# Recognition of a Haloarcula decarboxylase by a helical minibinder

The target is an S-adenosylmethionine decarboxylase family protein from Haloarcula, or possibly one domain of it. Its site is a face of β-strands mixing nonpolar side chains with histidines, bordered by loops and acidic residues.

Target sequence: MRESEVRVCDVFGVPPAVLRERDGLMSRLTDACEDAGLTILDEVHHDFESGGEGFTSVLLLVESHLAVHTWPEEEYVALTLDTSWQRDLTAELVDEMLAEIPHDSVTVETVTRQPKR

Starting binder, 93 residues: GEEPSEAIVEEAESLLEFAAEVEERIEERLEENEEEEIEEFVEERAEEIEELLEQIEEAETEREQMRFFYRMRLLVAFLLEVLKRLEFRRRRQ

The predicted pose of the binder on its target:
Amino acid sequence: MRESEVRVCDVFGVPPAVLRERDGLMSRLTDACEDAGLTILDEVHHDFESGGEGFTSVLLLVESHLAVHTWPEEEYVALTLDTSWQRDLTAELVDEMLAEIPHDSVTVETVTRQPKR
Amino acid sequence: GEEPSEAIVEEAESLLEFAAEVEERIEERLEENEEEEIEEFVEERAEEIEELLEQIEEAETEREQMRFFYRMRLLVAFLLEVLKRLEFRRRRQ
């Protein structure tokens, strides 16, 4: 009887330079995940225009995944954490990840998923 | 060790079919936007997904099958994220 939650974060007002440097941003986010007790099993990344138009990254975590999209010219990050973790621990991880991203504002939505039929 | 599972093979076959559908959608978006940068990357990932199915079929243990299957799921998830990103760009216009 596992519930899964998706935290959908839209992060605005982020300096473009932060959003072009994939290794820098993603290492801070993965450190937050590991500090929270998640093991990163695998990852796939792609830099658009060598990073000038941002990047897309997906991390496979134990029983979860993290997707990150950056758009430097929009000063925008779309961050999605899909996990079957405890609700309080997931919210704490999201807070820690958002603390690693300089921003003017953020919206966080929580969507609860039902298991497949 | 654990014996290989036919159920994992069946799930991987279904996942490959879904990945093919996602790849087709991506190709349509790339033609519309004339963006060739990521096309080769997507093709290489799609080939990797096909190779992962073969590895799952050949695996000697369920643990080995699951390792390949998890990579396969990650790659399909990534293709979906690429599609979402291409659709985001379209909305901005």

Helix 3 of the binder lies across the strands, running from the target's D42 past V44, V58 and H69 to W71 and E74, while helix 2 meets the target near H46. All structures here are computed, and every change in binding reflects a model's assessment of the interface rather than a measurement. Each mutant alters binder residues in the running best, initially the starting design.

## 1. Y70L/R71Y

The bottom line on Y70L/R71Y is much poorer predicted binding. On helix 3, Y70 only grazes the target's L60, but R71 forms a salt bridge with the target's D42. Tyrosine cannot supply that charge, a plausible cause, although the mutant has no reliable modelled placement to inspect.

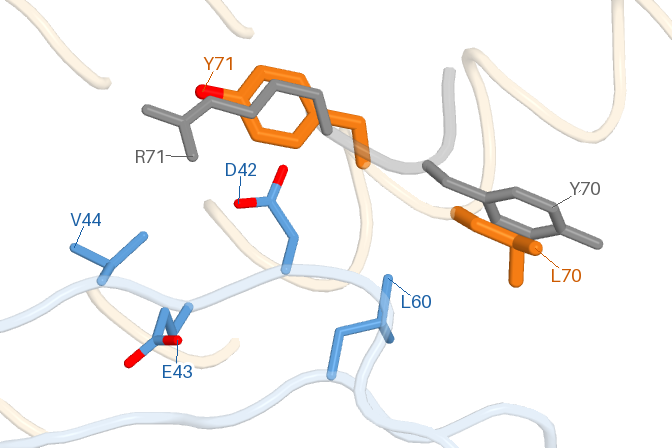
R71Y and Y70L near the target's D42, E43, V44 and L60, with old side chains gray, new ones orange and target residues blue. These views use one predicted model apiece and draw its polar contacts as dashes; some don't hold up in repeat predictions, and the text doesn't count them.

## 2. R85E/R92K

The R85E/R92K mutant is predicted to lose much of its affinity. R85, on helix 3, hydrogen-bonds to the target's T56 and to the backbone of E53, F55 and T70. Glutamate still touches the target's F48 and W71 and bonds to the latter, but cannot donate to backbone carbonyls. Since K92 preserves the salt bridge to the target's E74, suspicion falls on position 85.

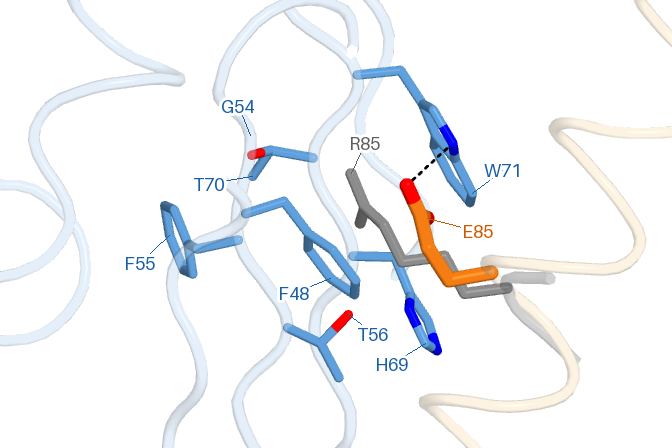
R85E among the target's F48, F55, T56, T70 and W71.

## 3. R85E/R89M

The binder bearing R85E/R89M falls far short of the running best in the model, with no dependable docking arrangement. It again gives up the hydrogen-bonding arginine at 85, and one turn along, neutral methionine cannot reproduce R89's salt bridge with the target's E53.

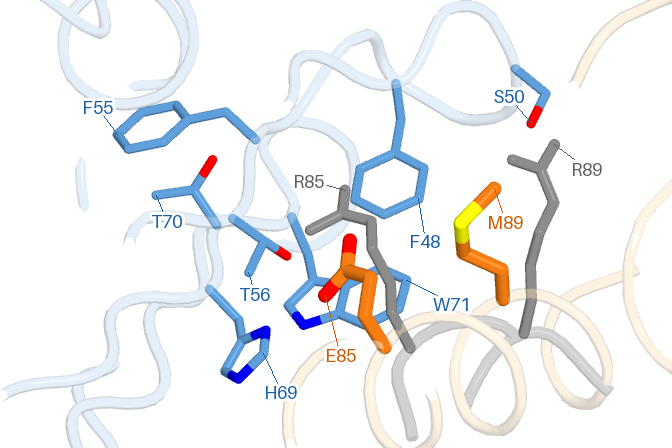
R85E and R89M beside the target's F48, S50, T56 and W71.

## 4. L74Q/E81D

For L74Q/E81D, the prediction is much weaker binding, and the binder's placement is uncertain. L74 nestles among the target's V44, V58 and L60, a greasy patch likely to disfavor an amide. Farther along helix 3, E81 hydrogen-bonds to the target's H69, which the shorter aspartate may not reach.

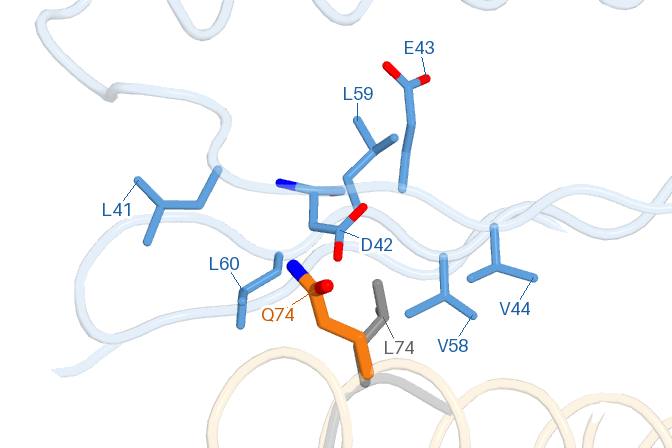
L74Q, laid onto the earlier design's pose, with the target's D42, V44, V58 and L60.

## 5. F78G/R89A

The F78G/R89A mutant is expected to lose affinity heavily, and the model cannot seat it convincingly. The ring of F78, central to helix 3, covers the target's V44, H45, H46, T56 and V58. Glycine removes that cover and tends to loosen helices, while A89 forfeits the salt bridge to the target's E53.

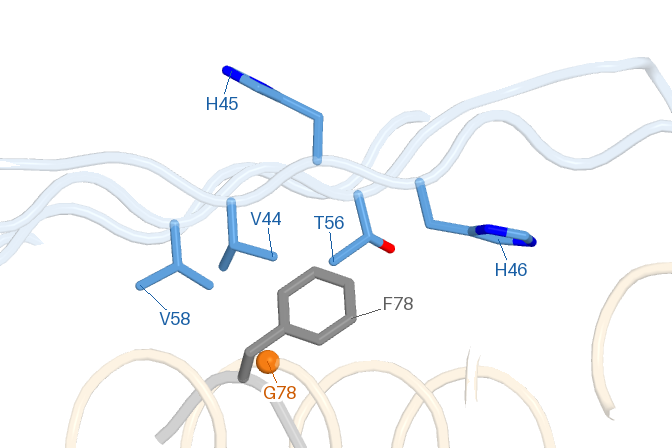
F78G over the target's V44, H45, H46, T56 and V58.

## 6. F41W/Y70F

With F41W/Y70F, the binder is predicted to underperform the running best. Tryptophan on helix 2 rests against the target's V44 and H46 as phenylalanine does, and F70 brushes the target's L60 as lightly as tyrosine. The larger ring finds no new partner, but the contacts do not explain the decline.

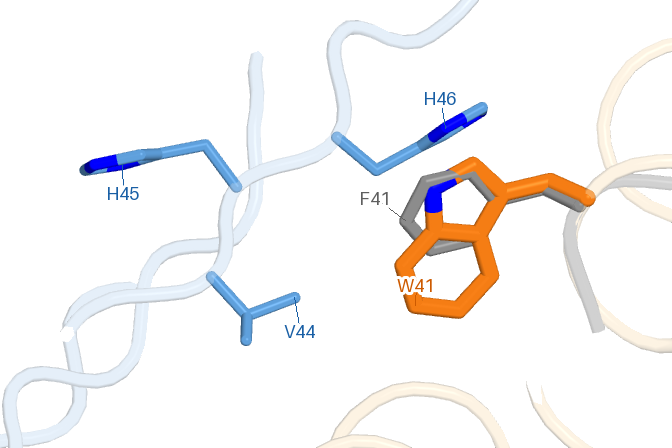
F41W beside the target's V44, H45 and H46.

## 7. L74N/F78H

The verdict on L74N/F78H is far poorer predicted binding, without a trustworthy model of the complex. Both nonpolar side chains over the target's V44 and V58 become polar. Burying asparagine and histidine there probably costs hydrogen bonds to water that the valines cannot replace.

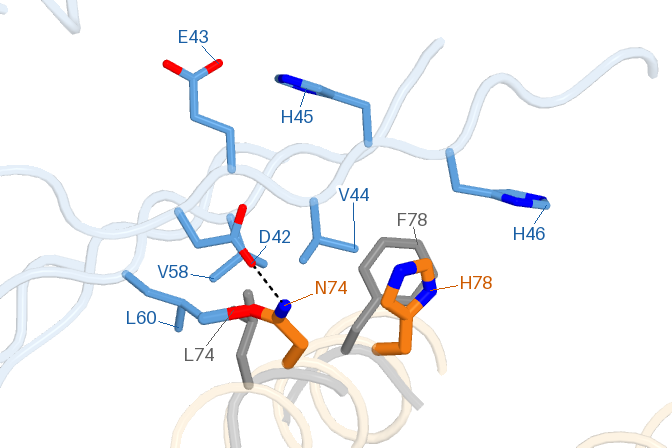
L74N and F78H facing the target's V44, H46, V58 and L60.

## 8. F41G/R71K

The F41G/R71K mutant is predicted to shed much of its affinity. Lysine keeps the salt bridge to the target's D42, whereas glycine abandons F41's contacts with the target's V44 and H46. The binder's F78 and R85 also loosen their hold. A gap at position 41 or a less stable helix 2 could be responsible.

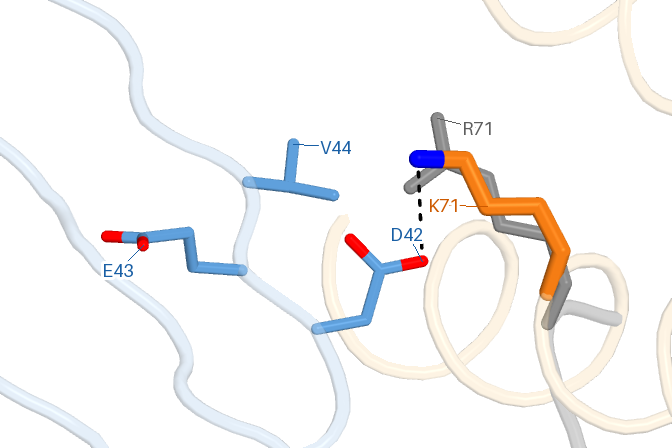
R71K beside the target's D42, E43 and V44.

## 9. F41T/A77I

The binder bearing F41T/A77I outperforms the running best in the model and takes its place. Threonine trades aromatic packing for a hydrogen bond to the target's H46. On helix 3, isoleucine reaches the target's H65, where alanine makes no lasting contact.

Elsewhere, the binder's R71 gains a bond to the backbone of the target's E43 and its L75 meets V44, although its F78 leaves T56. Either change, or both, could account for the gain.

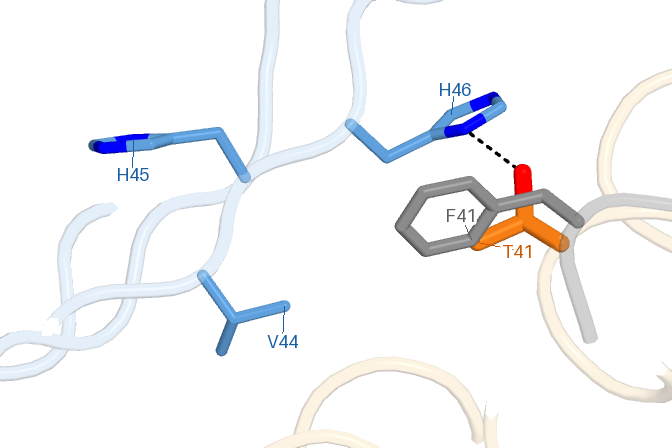
F41T next to the target's V44, H45 and H46.

## 10. E37R/F78L

E37R/F78L comes out with much poorer predicted binding. On helix 2, E37 lies against the target's F48 and hydrogen-bonds to the backbone of E49, despite the nearby negative charges. Arginine looks complementary, yet merely skims E49. L78 stays on the strands but misses the target's H46, and the binder's T41 and R85 each lose a hydrogen bond. Fit may matter more here than charge pairing.

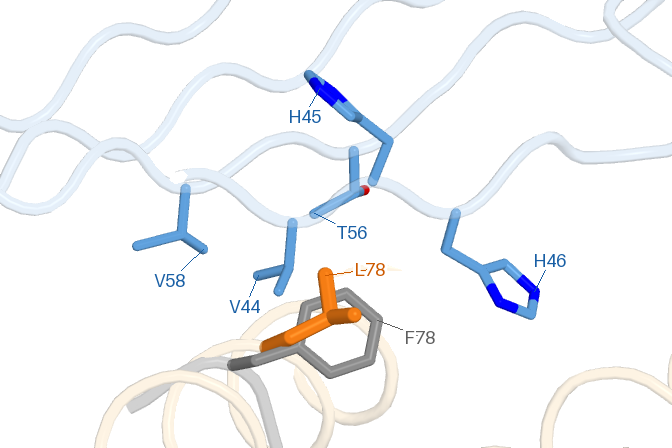
F78L against the target's V44, H45, H46, T56 and V58.

## 11. E17A/F88R

The E17A/F88R mutant is expected to keep about the same affinity, and is not carried forward. Position 17, on helix 1, stays clear of the target. Near the end of helix 3, arginine lies against the target's W71 and Y76 as phenylalanine does, adding a salt bridge to E74. That may be offset by the bond the binder's R85 loses to the target's E53 backbone.

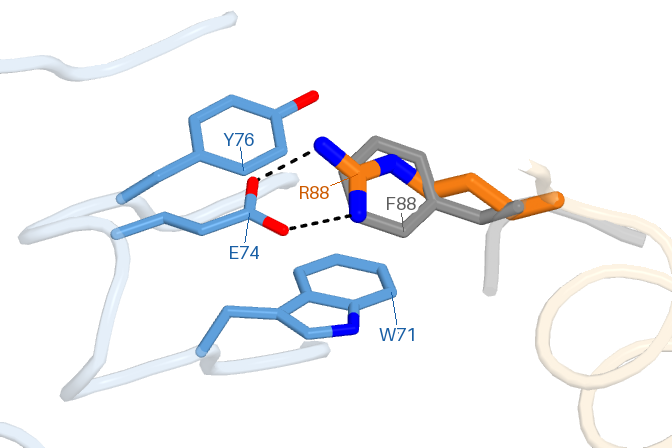
F88R with the target's W71, E74 and Y76.

## 12. R71H/R85Y

Bearing R71H/R85Y, the binder is predicted to do far worse than the running best. Histidine, shorter and mostly neutral, hardly reaches the target's D42 and loses the E43 backbone bond. Tyrosine retains contact with the target's F48 and W71 but none of R85's hydrogen bonds, suggesting that filling this space is not enough.

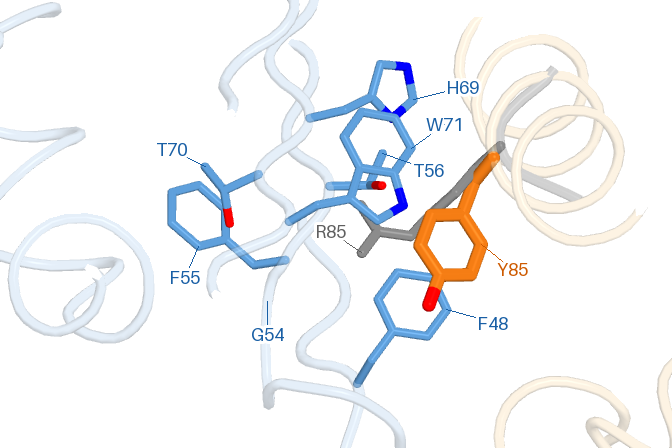
R85Y among the target's F48, F55, T56, T70 and W71.

## 13. R71N/E81Q

The bottom line on R71N/E81Q is poorer predicted binding. Glutamine preserves the hydrogen bond to the target's H69 and the contacts with V58 and A67. Asparagine gives up both the salt bridge to the target's D42 and the E43 backbone bond, making it the likelier cause. The binder's T41 also releases the target's H46.

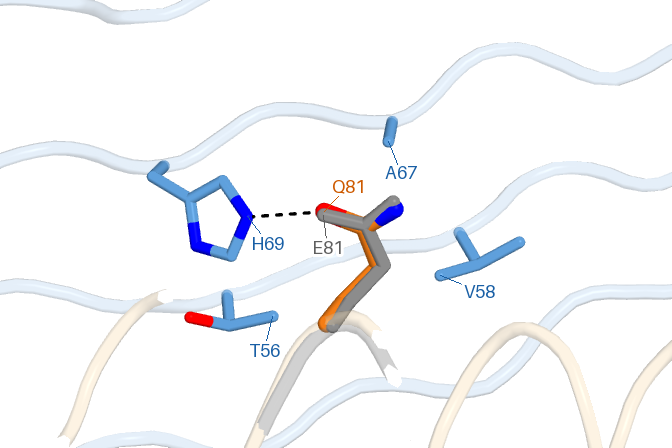
E81Q near the target's T56, V58, A67 and H69.

## 14. I38V/R92H

The I38V/R92H mutant is predicted to hold roughly the affinity of the running best, which stays in place. On helix 2, the smaller valine keeps the target's H46 but loses F48. At the end of helix 3, histidine drops the salt bridge to the target's E74. Both lost contacts appear dispensable, perhaps because they are peripheral.

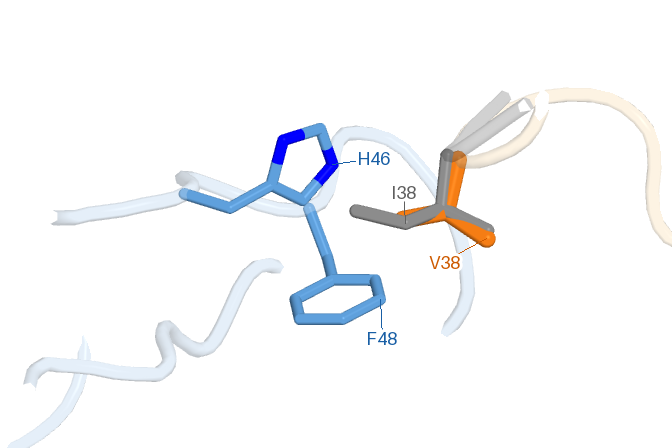
I38V beside the target's H46 and F48.

## 15. L74W/L75I

The binder bearing L74W/L75I trails the running best by a wide margin in the model. Tryptophan still occupies the target's nonpolar patch and extends to L59, but I75 loses the target's V44. The binder's I38, T41 and R71 all surrender contacts, as though the bulky indole were displacing its neighbors.

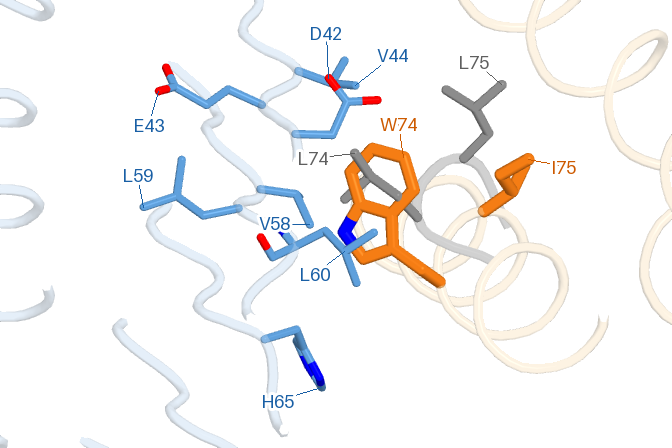
L74W and L75I over the target's V44, V58, L59 and L60.

## 16. K84L/R92E

For K84L/R92E, the prediction is weaker binding. Position 84 on helix 3 only brushes the target's H69 as either residue. Glutamate at 92 turns a salt bridge with the target's E74 into an encounter of like charges. Since histidine is tolerated there, repulsion seems a better explanation than the missing bridge, though K84L may contribute.

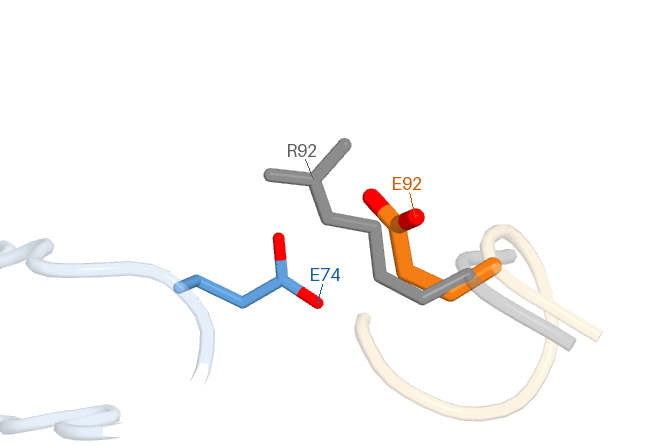
R92E opposite the target's E74.

## 17. Y70V/R85Y

The Y70V/R85Y mutant is expected to suffer a large loss of affinity. Valine makes firmer contact with the target's L60, but Y85 again lacks arginine's hydrogen bonds, and the binder's F78 slips from the target's H45 and V58. The steep decline of both R85Y mutants points toward that shared change.

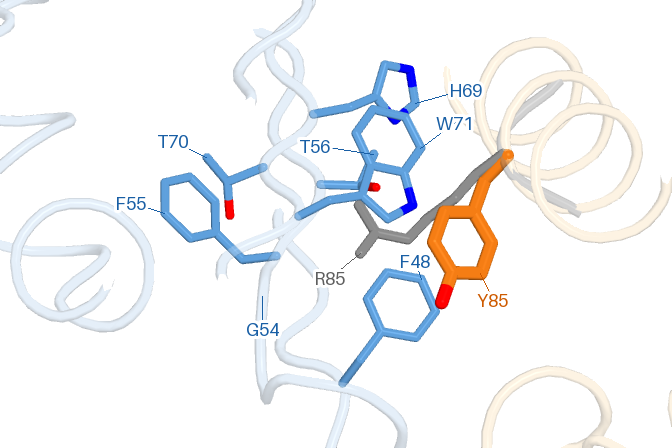
R85Y with the target's F48, T56, H69, T70 and W71.

## 18. T41S/L74G

With T41S/L74G, the binder is predicted to underperform the running best severely. Serine keeps a hydroxyl but not the hydrogen bond to the target's H46. Glycine leaves only faint contact with the target's V44 and L60, and emptying the space that leucine fills is probably the greater cost.

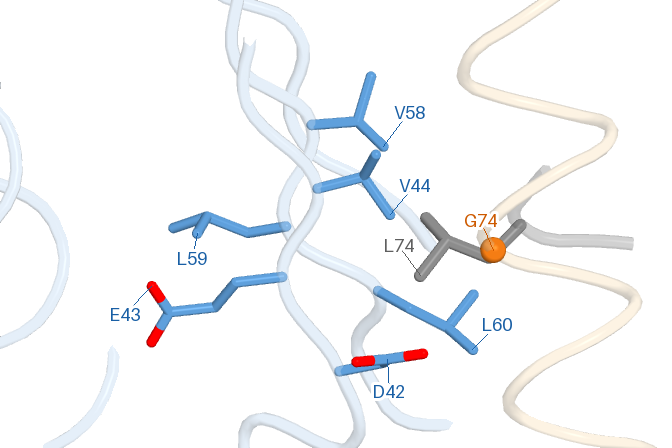
L74G above the target's V44, V58 and L60.

## 19. E37D/R89D

The verdict on E37D/R89D is improved predicted binding, and it becomes the running best. D37 leaves the target's F48 but keeps the bond to the E49 backbone, and is no longer close to the charge of E53. R89 has no persistent partner by this stage, whereas D89 hydrogen-bonds to the target's W71. The binder's R92 adds a salt bridge to the target's E73, while its R85 loses the E53 backbone bond. Reduced repulsion and the new bonds may both help.

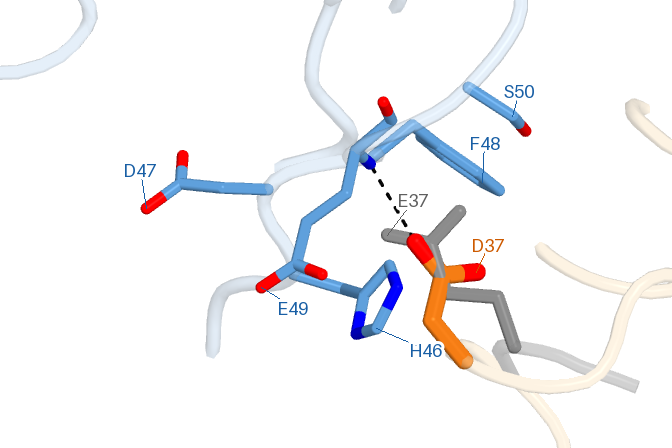
E37D alongside the target's F48, E49 and S50.

## What this target wants from a binder

The best design overall carries E37D/F41T/A77I/R89D. Its interface is modelled with confidence, and its predicted binding is far better than that of the starting design.

Final binder: GEEPSEAIVEEAESLLEFAAEVEERIEERLEENEEEDIEETVEERAEEIEELLEQIEEAETEREQMRFFYRMRLLVIFLLEVLKRLEFDRRRQ

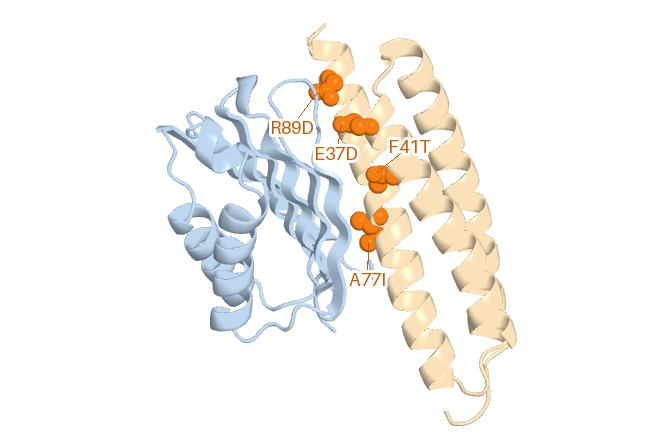
The final complex, with the target pale blue, the binder pale orange and side chains that differ from the start as orange spheres.

Because the changes come in pairs, each position's role is an inference. The predictions favor a nonpolar center on helix 3, with leucine at 74 and phenylalanine at 78 covering the target's V44 and V58. Arginines flank it: R71 pairs with the target's D42, and R85 donates hydrogen bonds to T56 and the neighboring backbone. Position 81 appears to suit a side chain long enough to hydrogen-bond to the target's H69.

Around this core, the favored design sets T41 against the target's H46, I77 against H65, D37 at the E49 backbone and D89 at W71. Binder positions 38, 88 and 92 allow some latitude. The predictions argue against glycine or polar residues at 74 and 78, extra bulk at 74, loss of the positive charge at 71, replacement of R85, and an acid at 92 facing the target's E74.